Designing a nanobody against a Salmonella flavin reductase

A loop methionine, with a tyrosine, a phenylalanine and several arginines for company, marks this site on the 4-hydroxyphenylacetate 3-monooxygenase reductase component of Salmonella dublin.

Target: MQVDEQRLHFRDAMASLAAAVNIVTTAGHAGRCGITATAVCSVTDTPPSVMVCINANSAMNPVFQGNGRLCINVLNHEQELMARHFAGMTGMAMEERFHQPCWQNGPLGQPVLNGALAGLEGEISEVQTIGTHLVYLVAIKNIILSQDGHGLIYFKRRFHPVRLEMEAPV

Starting nanobody: EVQLVESGGGLVQAGGSLRLSCAASGFTFSISALGWYRQAPGKQRVVVASILDTGIAFYPDSVKGRFTISRDNAKNTVYLQMNSLKPEDTAVYYCAKLGDIIDDELHWGQGTQVTVSS

Structure prediction before any mutation:
């Protein structure tokens, strides 16, 4: 299997791994940006820590690292269009993506998406280069939870709602 | 391998119209977002239209109402209808496959020249 074929195969395999859709955002002295990501994983709850993977070639990496802080916005089922904007699927400029009134700063000054299932603001504690990606370890300092909402997943390169099961009538 | 081949460029007088076509291969067209970008001499490449797999389209204010993007999934082709052309629209126009969450790279065609004379 040629290197390009193996890489495409791996991407197809990862497309089969159903994953929660997030928008990872940052704001501060280095600027404001955000990116839709599924490469988000809980590491430990003692202390609360998450890792995030971002393509090393992304122009956003200096912004994330310069600010040293970020928010992980866990999307609900109604936020697919916002996820498409921040995935670069609509061609919308970064500044325009944040013009919608649904973005507000959290206590750590990071952009938090109103209505998201969760907003996890944190500080970047470590950054590692692995192949084509940077792995950010994030110490979570502030958590905002929504009381309601269904999930949004990415599976087979399509967005899918994950709906909570309704309780059966008595 | 992603391949994008633009056609339909040329010289046109101001106020005229032109239709660009882009034949695509090497990826699943029906689930992909597509776009048209342009690059004027000495300027950065900028988006002039994009279209989701759902058919929803986006345009910057500079071309809104004059340009229309469309797609034909049966022919794996994306189009740009350009009306009321202005000299400021003179540029190389590029077809693009916009990235997805897993494959986040933009893929470009080789471009087609559009020249609008005054």
């Amino acid at each position: 299997m040629q290197v390009d074929e193996q890489r495409l195969h791996f991407r197809d395999a990862m497309a089969s791994l159903a994953a929660a859709v997030n928008i990872v955002t940052t704001a501060g002295h280095a600027g404001r940006c955000g990116i839709t990501a599924t490469a988000v994983c809980s590491v430990t709850d003692t202390p609360p820590s998450v890792m995030v993977c971002i393509n090393a070639n992304s122009a956003m990496n200096p912004v994330f690292q310069g600010n040293g802080r970020l928010c992980i916005n866990v999307l609900n089922h109604e936020q697919e269009l916002m996820a498409r904007h921040f995935a670069g699927m609509t061609g919308m400029a970064m500044e325009e993506r944040f013009h919608q009134p649904c973005w507000q700063n959290g206590p750590l000054g990071q952009p938090v998406l109103n209505g998201a299932l969760a907003g996890l603001e944190g500080e970047i504690s470590e950054v590692q280069t692995i192949g084509t990606h940077l792995v950010y370890l994030v110490a979570i300092k502030n958590i905002i939870l929504s009381q309601d909402g269904h999930g949004l997943i990415y599976f087979k390169r399509r967005f899918h709602p994950v709906r909570l099961e309704m309780e059966a009538p008595v | 391998e992603v391949q994008l081949v633009e056609s339909g460029g040329g010289l046109v007088q101001a106020g005229g119209s032109l239709r660009l076509s882009c034949a695509a291969s090497g990826f699943t067209f029906s689930i992909s977002a597509l776009g048209w970008y342009r690059q004027a001499p000495g300027k950065q490449r900028v988006v002039v239209a994009s279209i989701l797999d759902t058919g929803i389209a986006f345009y910057p204010d500079s071309v809104k109402g004059r340009f229309t993007i469309s797609r034909d999934n049966a022919k794996n082709t994306v189009y740009l209808q350009m009306n009321s052309l202005k000299p400021e629209d003179t540029a190389v126009y590029y077809c693009a496959k916009l990235g997805d969450i897993i494959d986040d790279e933009l893929h470009w065609g080789q471009g087609t020249q559009v020249t609008v004379s005054s």

Every structure and effect on binding here is a computer model's judgment of the interface, not a measurement. Each round modifies the parent, meaning the best design so far. Substitutions are always the binder's, while three-letter residues are the target's unless marked otherwise. Numbering is sequential along each chain, with no antibody scheme.

Round 1 tries I101P and D104I in CDR3, where the isoleucine lies against Thr36, Thr38, Tyr154 and Phe159 and the aspartate hydrogen-bonds to Asn55. The pair is predicted to destabilize the complex greatly. The Thr38 contact and the hydrogen bond disappear, though neither loss can be blamed alone.

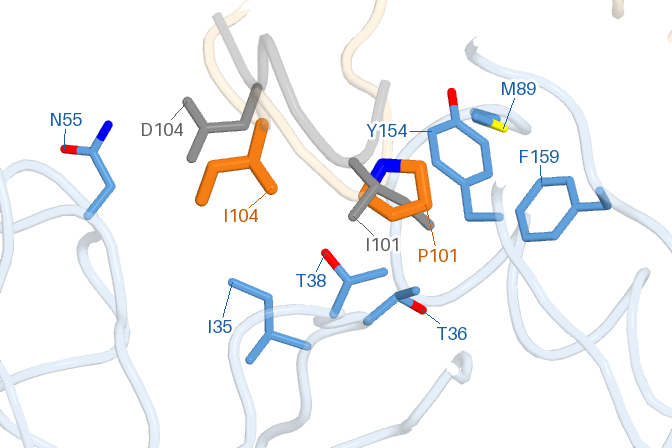
I101P and D104I near Tyr154 and Asn55, with old side chains gray, new ones orange and target residues blue. In every panel, a dashed line is a polar contact in that particular model; only those that persist from model to model count as bonds in the text.

Round 2 makes L98G, G99P and I102D. The leucine touches Met89, the glycine grazes that loop, and the isoleucine meets Arg11, Ala15 and Tyr154. The set is predicted to be harmless. Proline reaches Gly88 and aspartate pairs with Arg157, perhaps offsetting the lost hydrophobic contacts.

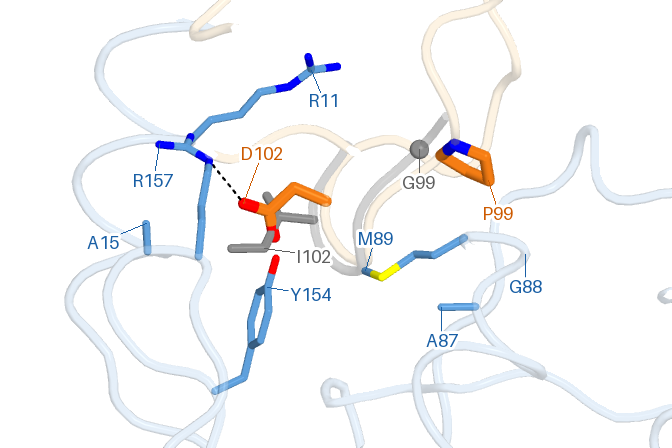
I102D and G99P with Arg157 and Gly88.

Round 3 combines A33F, F58L, D100F and I102W, replacing contacts with Met89, His85, Arg157 and Tyr154, respectively. Affinity is expected to fall sharply. No reliable binding arrangement emerges, possibly because three new aromatic rings crowd the interface.

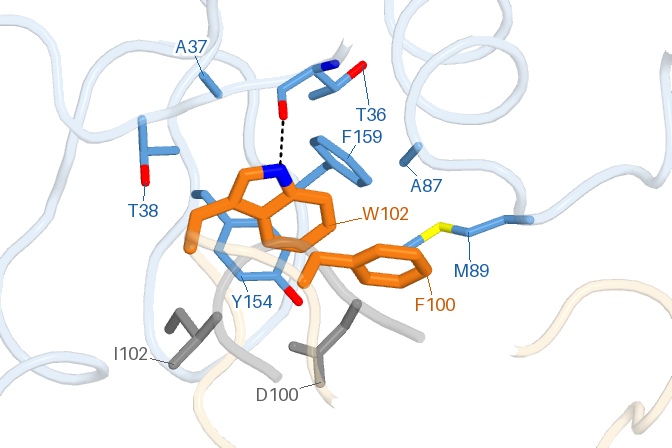
I102W and D100F with Met89, Tyr154 and Phe159.

Round 4 revisits I101P and D104I, adding D100S and I102E at residues that touch Arg157 and Tyr154, respectively. Predicted binding is about unchanged. Glutamate takes over the Arg157 salt bridge and hydrogen-bonds to Tyr154, which may compensate for the damage seen in round 1.

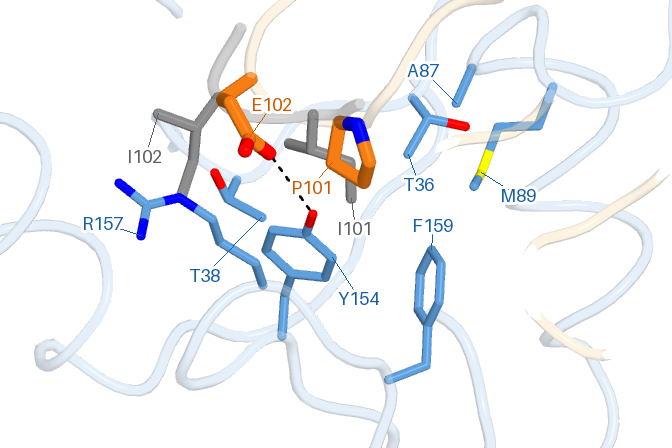
I101P and I102E beside Tyr154 and Arg157.

Round 5 applies G99P, D100S, I101P and I102E to the stretch facing Met89, Tyr154 and Arg157. This is predicted to stabilize the complex, and it becomes the parent. Binder Pro99 meets Gly88, and binder Glu102 pairs with Arg157. Compared with round 4, the gain could come from proline stiffening the loop at 99, from keeping aspartate at 104, or both.

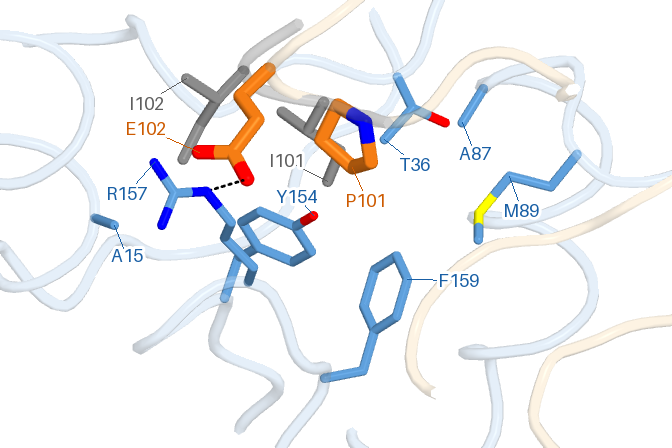
I101P and I102E with Ala87, Tyr154 and Arg157.

Round 6 makes A33W and L98Y, both at Met89 contacts, and P101V, where proline touches Ala87, Tyr154 and Phe159. The trio is predicted to be very harmful. The binder cannot be placed with confidence, and two large rings may simply not fit around Met89.

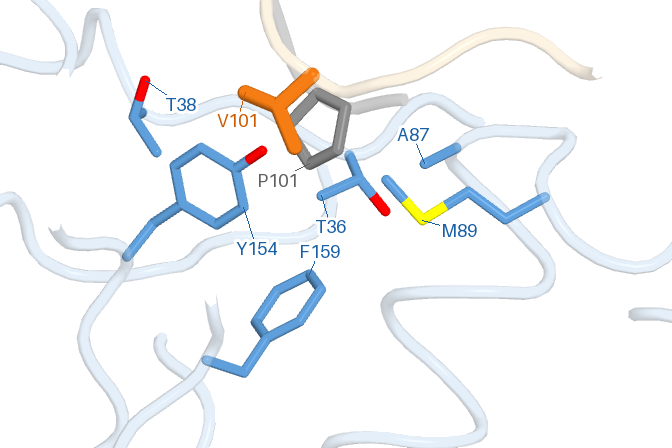
P101V near Tyr154 and Phe159.

Round 7 pairs I31D, at a CDR1 residue resting on Arg157 and Arg158, with P101M, at the proline beside Tyr154 and Phe159. The pair is expected to enhance affinity and is carried forward. Aspartate forms a salt bridge with Arg158, although two other bridges go. Methionine spans Thr36, Met89, Tyr154 and Phe159, suggesting that a flexible hydrophobic chain fills this pocket well.

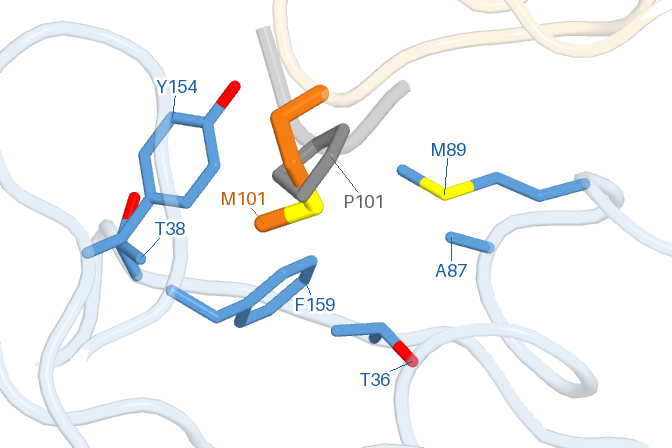
P101M among Thr36, Met89, Tyr154 and Phe159.

Round 8 introduces A33Y, L98V and M101Y at three Met89 contacts, plus S50Y at a serine hydrogen-bonded to the Thr90 backbone. Together they are predicted to diminish binding. The nanobody docks differently, with its Tyr101 near Arg11 and Arg157, probably because the original fit cannot accommodate the added bulk.

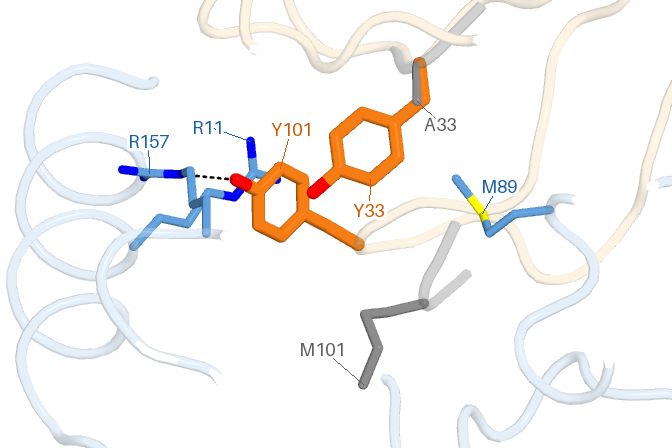
M101Y and A33Y with Arg11, Met89 and Arg157, the old binder overlaid on the new pose.

Round 9 tests S32N, L98M and M101P. The serine has no lasting contact, while the other two touch Met89. The predicted effect is neutral. Position 98 keeps Met89, and new contacts with Arg157 and Arg158 may balance proline's shorter reach.

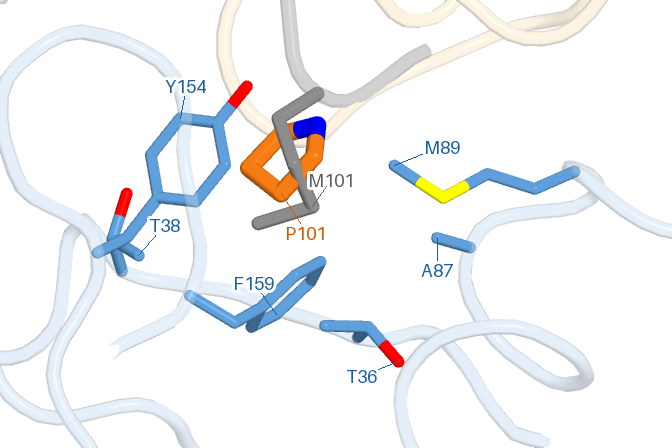
M101P near Met89, Tyr154 and Phe159.

Round 10 makes M101P, D104I and E105Y, changing the pocket methionine, the partner of Asn55 and an unengaged glutamate. These are expected to reduce affinity. Tyrosine hydrogen-bonds to Asn57, but that apparently cannot cover an emptier pocket and the lost bond to Asn55.

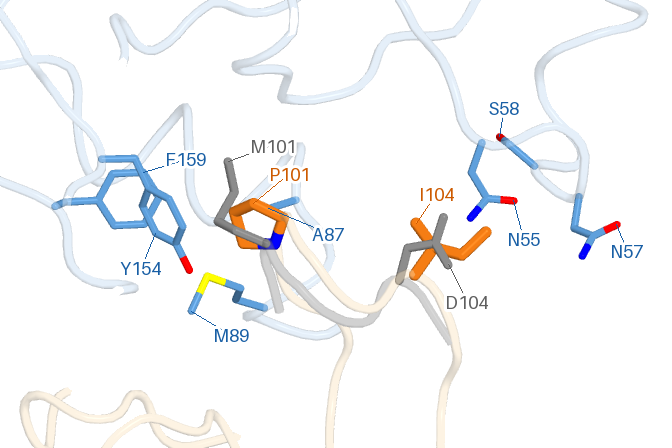
M101P and D104I with Tyr154, Asn55 and Asn57.

Round 11 combines D31I, L98M and E105Y, at the Arg158 salt bridge, a Met89 contact and the same free glutamate. The result is predicted to be slightly helpful and becomes the parent. Isoleucine again rests on Arg157 and Arg158, binder Asp53 regains Arg158, methionine keeps Met89, and tyrosine bonds to Asn57. Any of these might supply the small gain.

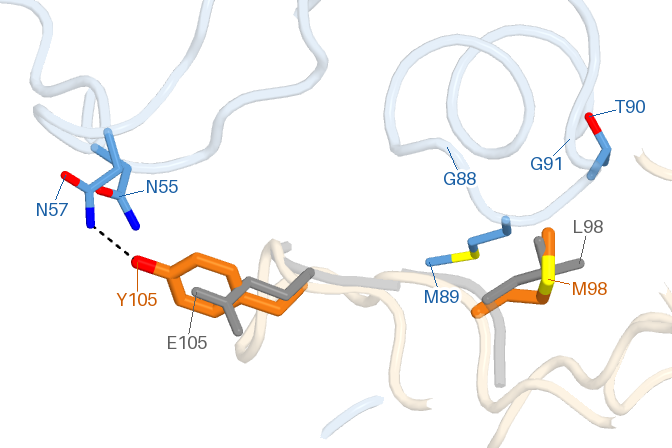
L98M and E105Y with Met89 and Asn57.

Round 12 tries M98G, S100D, E102D and Y105E. The first two positions touch or graze Met89, while the others hydrogen-bond to Tyr154 and Asn57. The set is predicted to destabilize the complex. Both bonds vanish and positions 98 and 101 release Met89, a plausible cause.

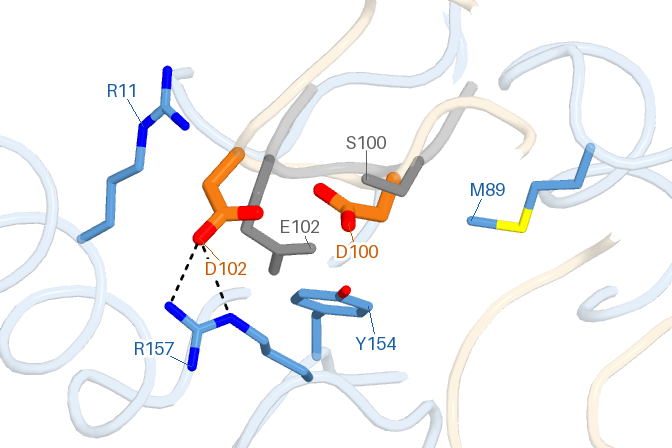
E102D and S100D near Arg11, Tyr154 and Arg157.

Round 13 brings S30W, L52Y and Y105T. The serine skims Arg158, the CDR2 leucine touches Arg84, Met89 and Thr90, and the tyrosine bonds to Asn57. Reduced affinity is expected. Tryptophan lies against Arg158, but Asn57 is lost and positions 33, 52 and 101 all leave Met89, which likely matters more.

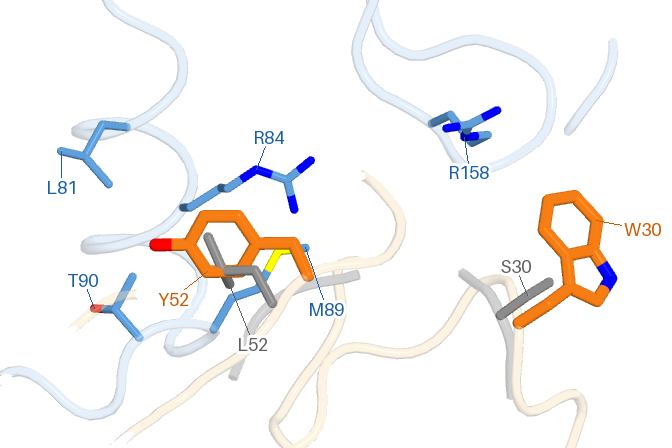
L52Y and S30W with Arg84, Met89 and Arg158.

Round 14 makes S32N and G55D, neither at a stable contact, with M101P in the pocket and D104I at Asn55. This is predicted to be harmless. Proline covers less of the pocket, while a regained Arg157 salt bridge and closer contact with Asn57 may compensate.

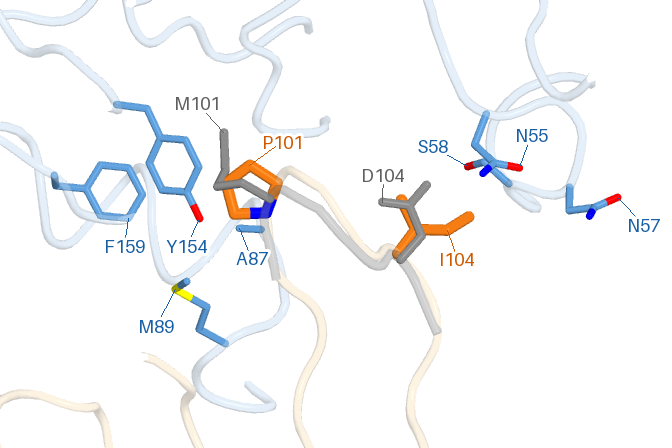
M101P and D104I near Ala87, Tyr154 and Ser58.

Round 15 tests I56K, at an unengaged position, with M101P, D104P and Y105E, at the pocket, Asn55 and Asn57 contacts. Expected affinity hardly moves. Both asparagine bonds go, lysine only brushes Leu81, and the Arg157 bridge returns. The contacts do not readily explain this tolerance.

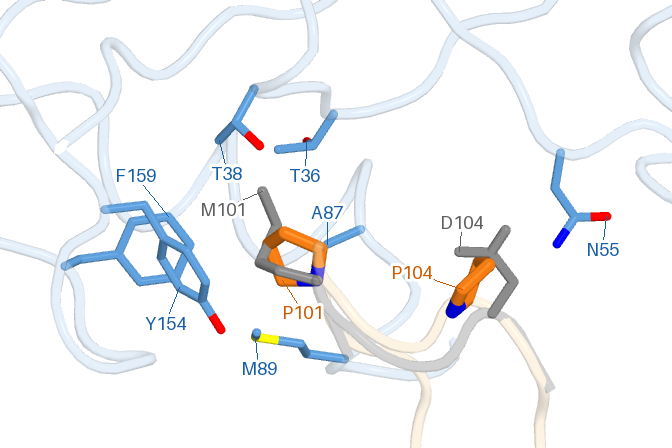
M101P and D104P with Tyr154 and Asn55.

Round 16 applies S100D, M101P, E102D and Y105E to residues facing Met89, the pocket, Tyr154 and Asn57. The combination is predicted to diminish binding. Salt bridges form with Arg11 and Arg157, but seemingly cannot replace the Gly88 contact and the hydrogen bonds to Tyr154 and Asn57.

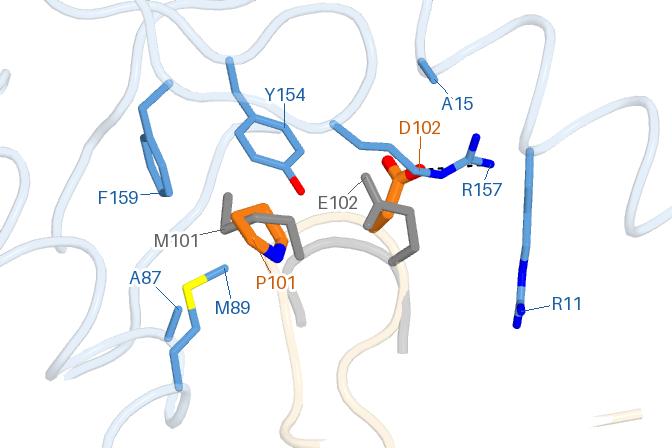
M101P and E102D beside Tyr154, Arg157 and Phe159.

Round 17 makes M98L, P99R and M101I, at contacts with Met89, Gly88 and the pocket. They are predicted to be harmful. Most contacts survive, though position 101 trades Met89 for Thr38. That trade, or losing proline's rigidity, could be responsible.

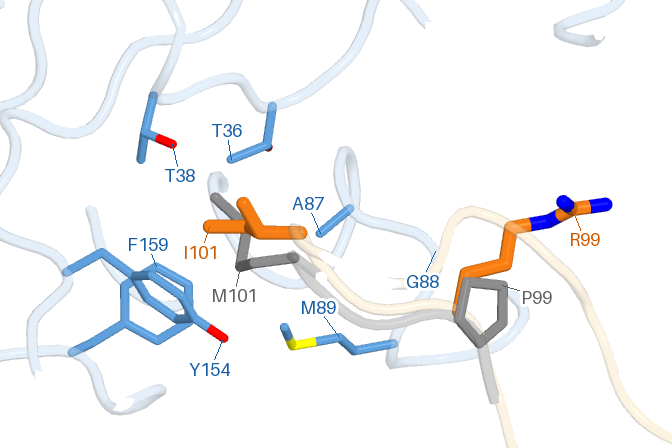
M101I and P99R with Thr38, Gly88 and Met89.

Round 18 combines L52E, F58Y and M101V. The leucine and methionine both touch Met89, and the phenylalanine lies against Leu81, His85 and Thr90. Strong destabilization is predicted. Glutamate pairs with Arg84, yet positions 52 and 101 lose Met89 and position 58 loses Leu81, suggesting that charge is a poor replacement for nonpolar contact here.

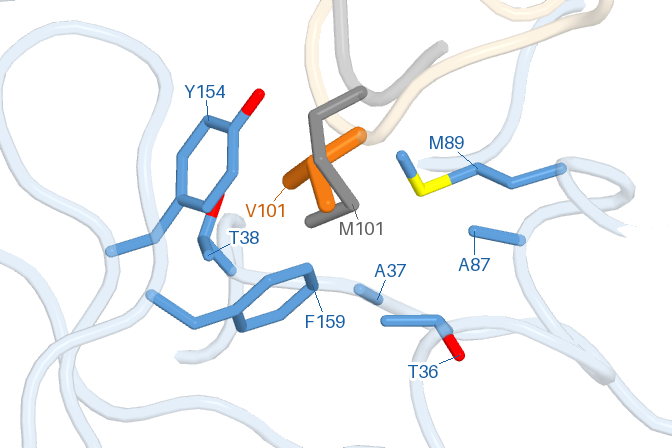
M101V among Thr38, Tyr154 and Phe159.

Round 19 tries L52V and P99W, at the leucine beside Met89 and the proline on Gly88. The pair is expected to reduce affinity. The shorter valine reaches only Arg84. Tryptophan keeps Gly88, but its CDR3 neighbors lose contacts with Phe159 and Tyr154, hinting at a shifted loop.

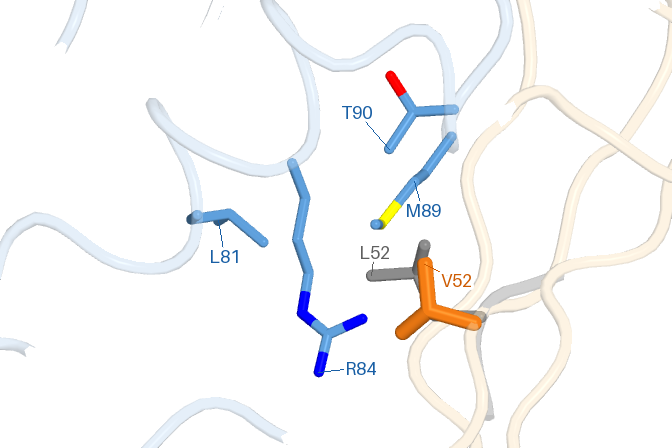
L52V with Arg84, Met89 and Thr90.

The best design is the one from round 11, carrying L98M, G99P, D100S, I101M, I102E and E105Y. It is predicted to bind far better than the start, with a confidently modelled interface.

Final nanobody: EVQLVESGGGLVQAGGSLRLSCAASGFTFSISALGWYRQAPGKQRVVVASILDTGIAFYPDSVKGRFTISRDNAKNTVYLQMNSLKPEDTAVYYCAKMPSMEDDYLHWGQGTQVTVSS

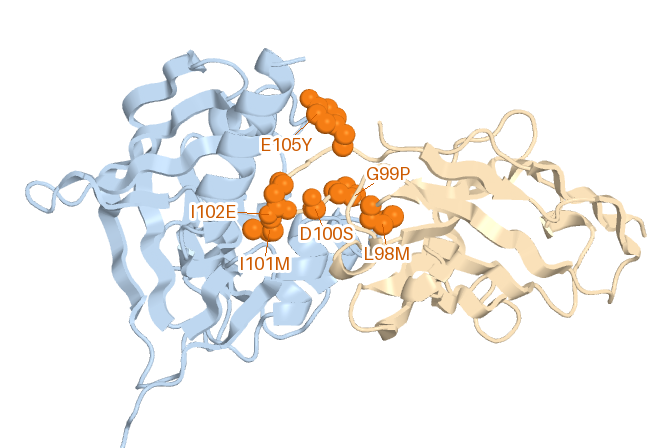
The final complex, with the target pale blue, the binder pale orange and side chains that differ from the start as orange spheres.

The predictions favor surrounding the target's Met89 with nonaromatic hydrophobic side chains: binder Ala33, Leu52, Met98 and Met101, the last also reaching Tyr154 and Phe159. Proline suits binder position 99 against Gly88, while serine at 50 and phenylalanine at 58 hold Thr90. Around that core, the favored binder has Ile31 and Asp53 facing arginines, and its Glu102, Asp104 and Tyr105 hydrogen-bond to the target's Tyr154, Asn55 and Asn57, though those bonds are sometimes dispensable.

The predictions disfavor aromatic rings at binder position 33, replacing the leucine at 52, large residues at 99, aspartates at both 100 and 102, and trading Met89 contacts for salt bridges. Since every round changes several residues, these preferences rest on combinations rather than isolated substitutions.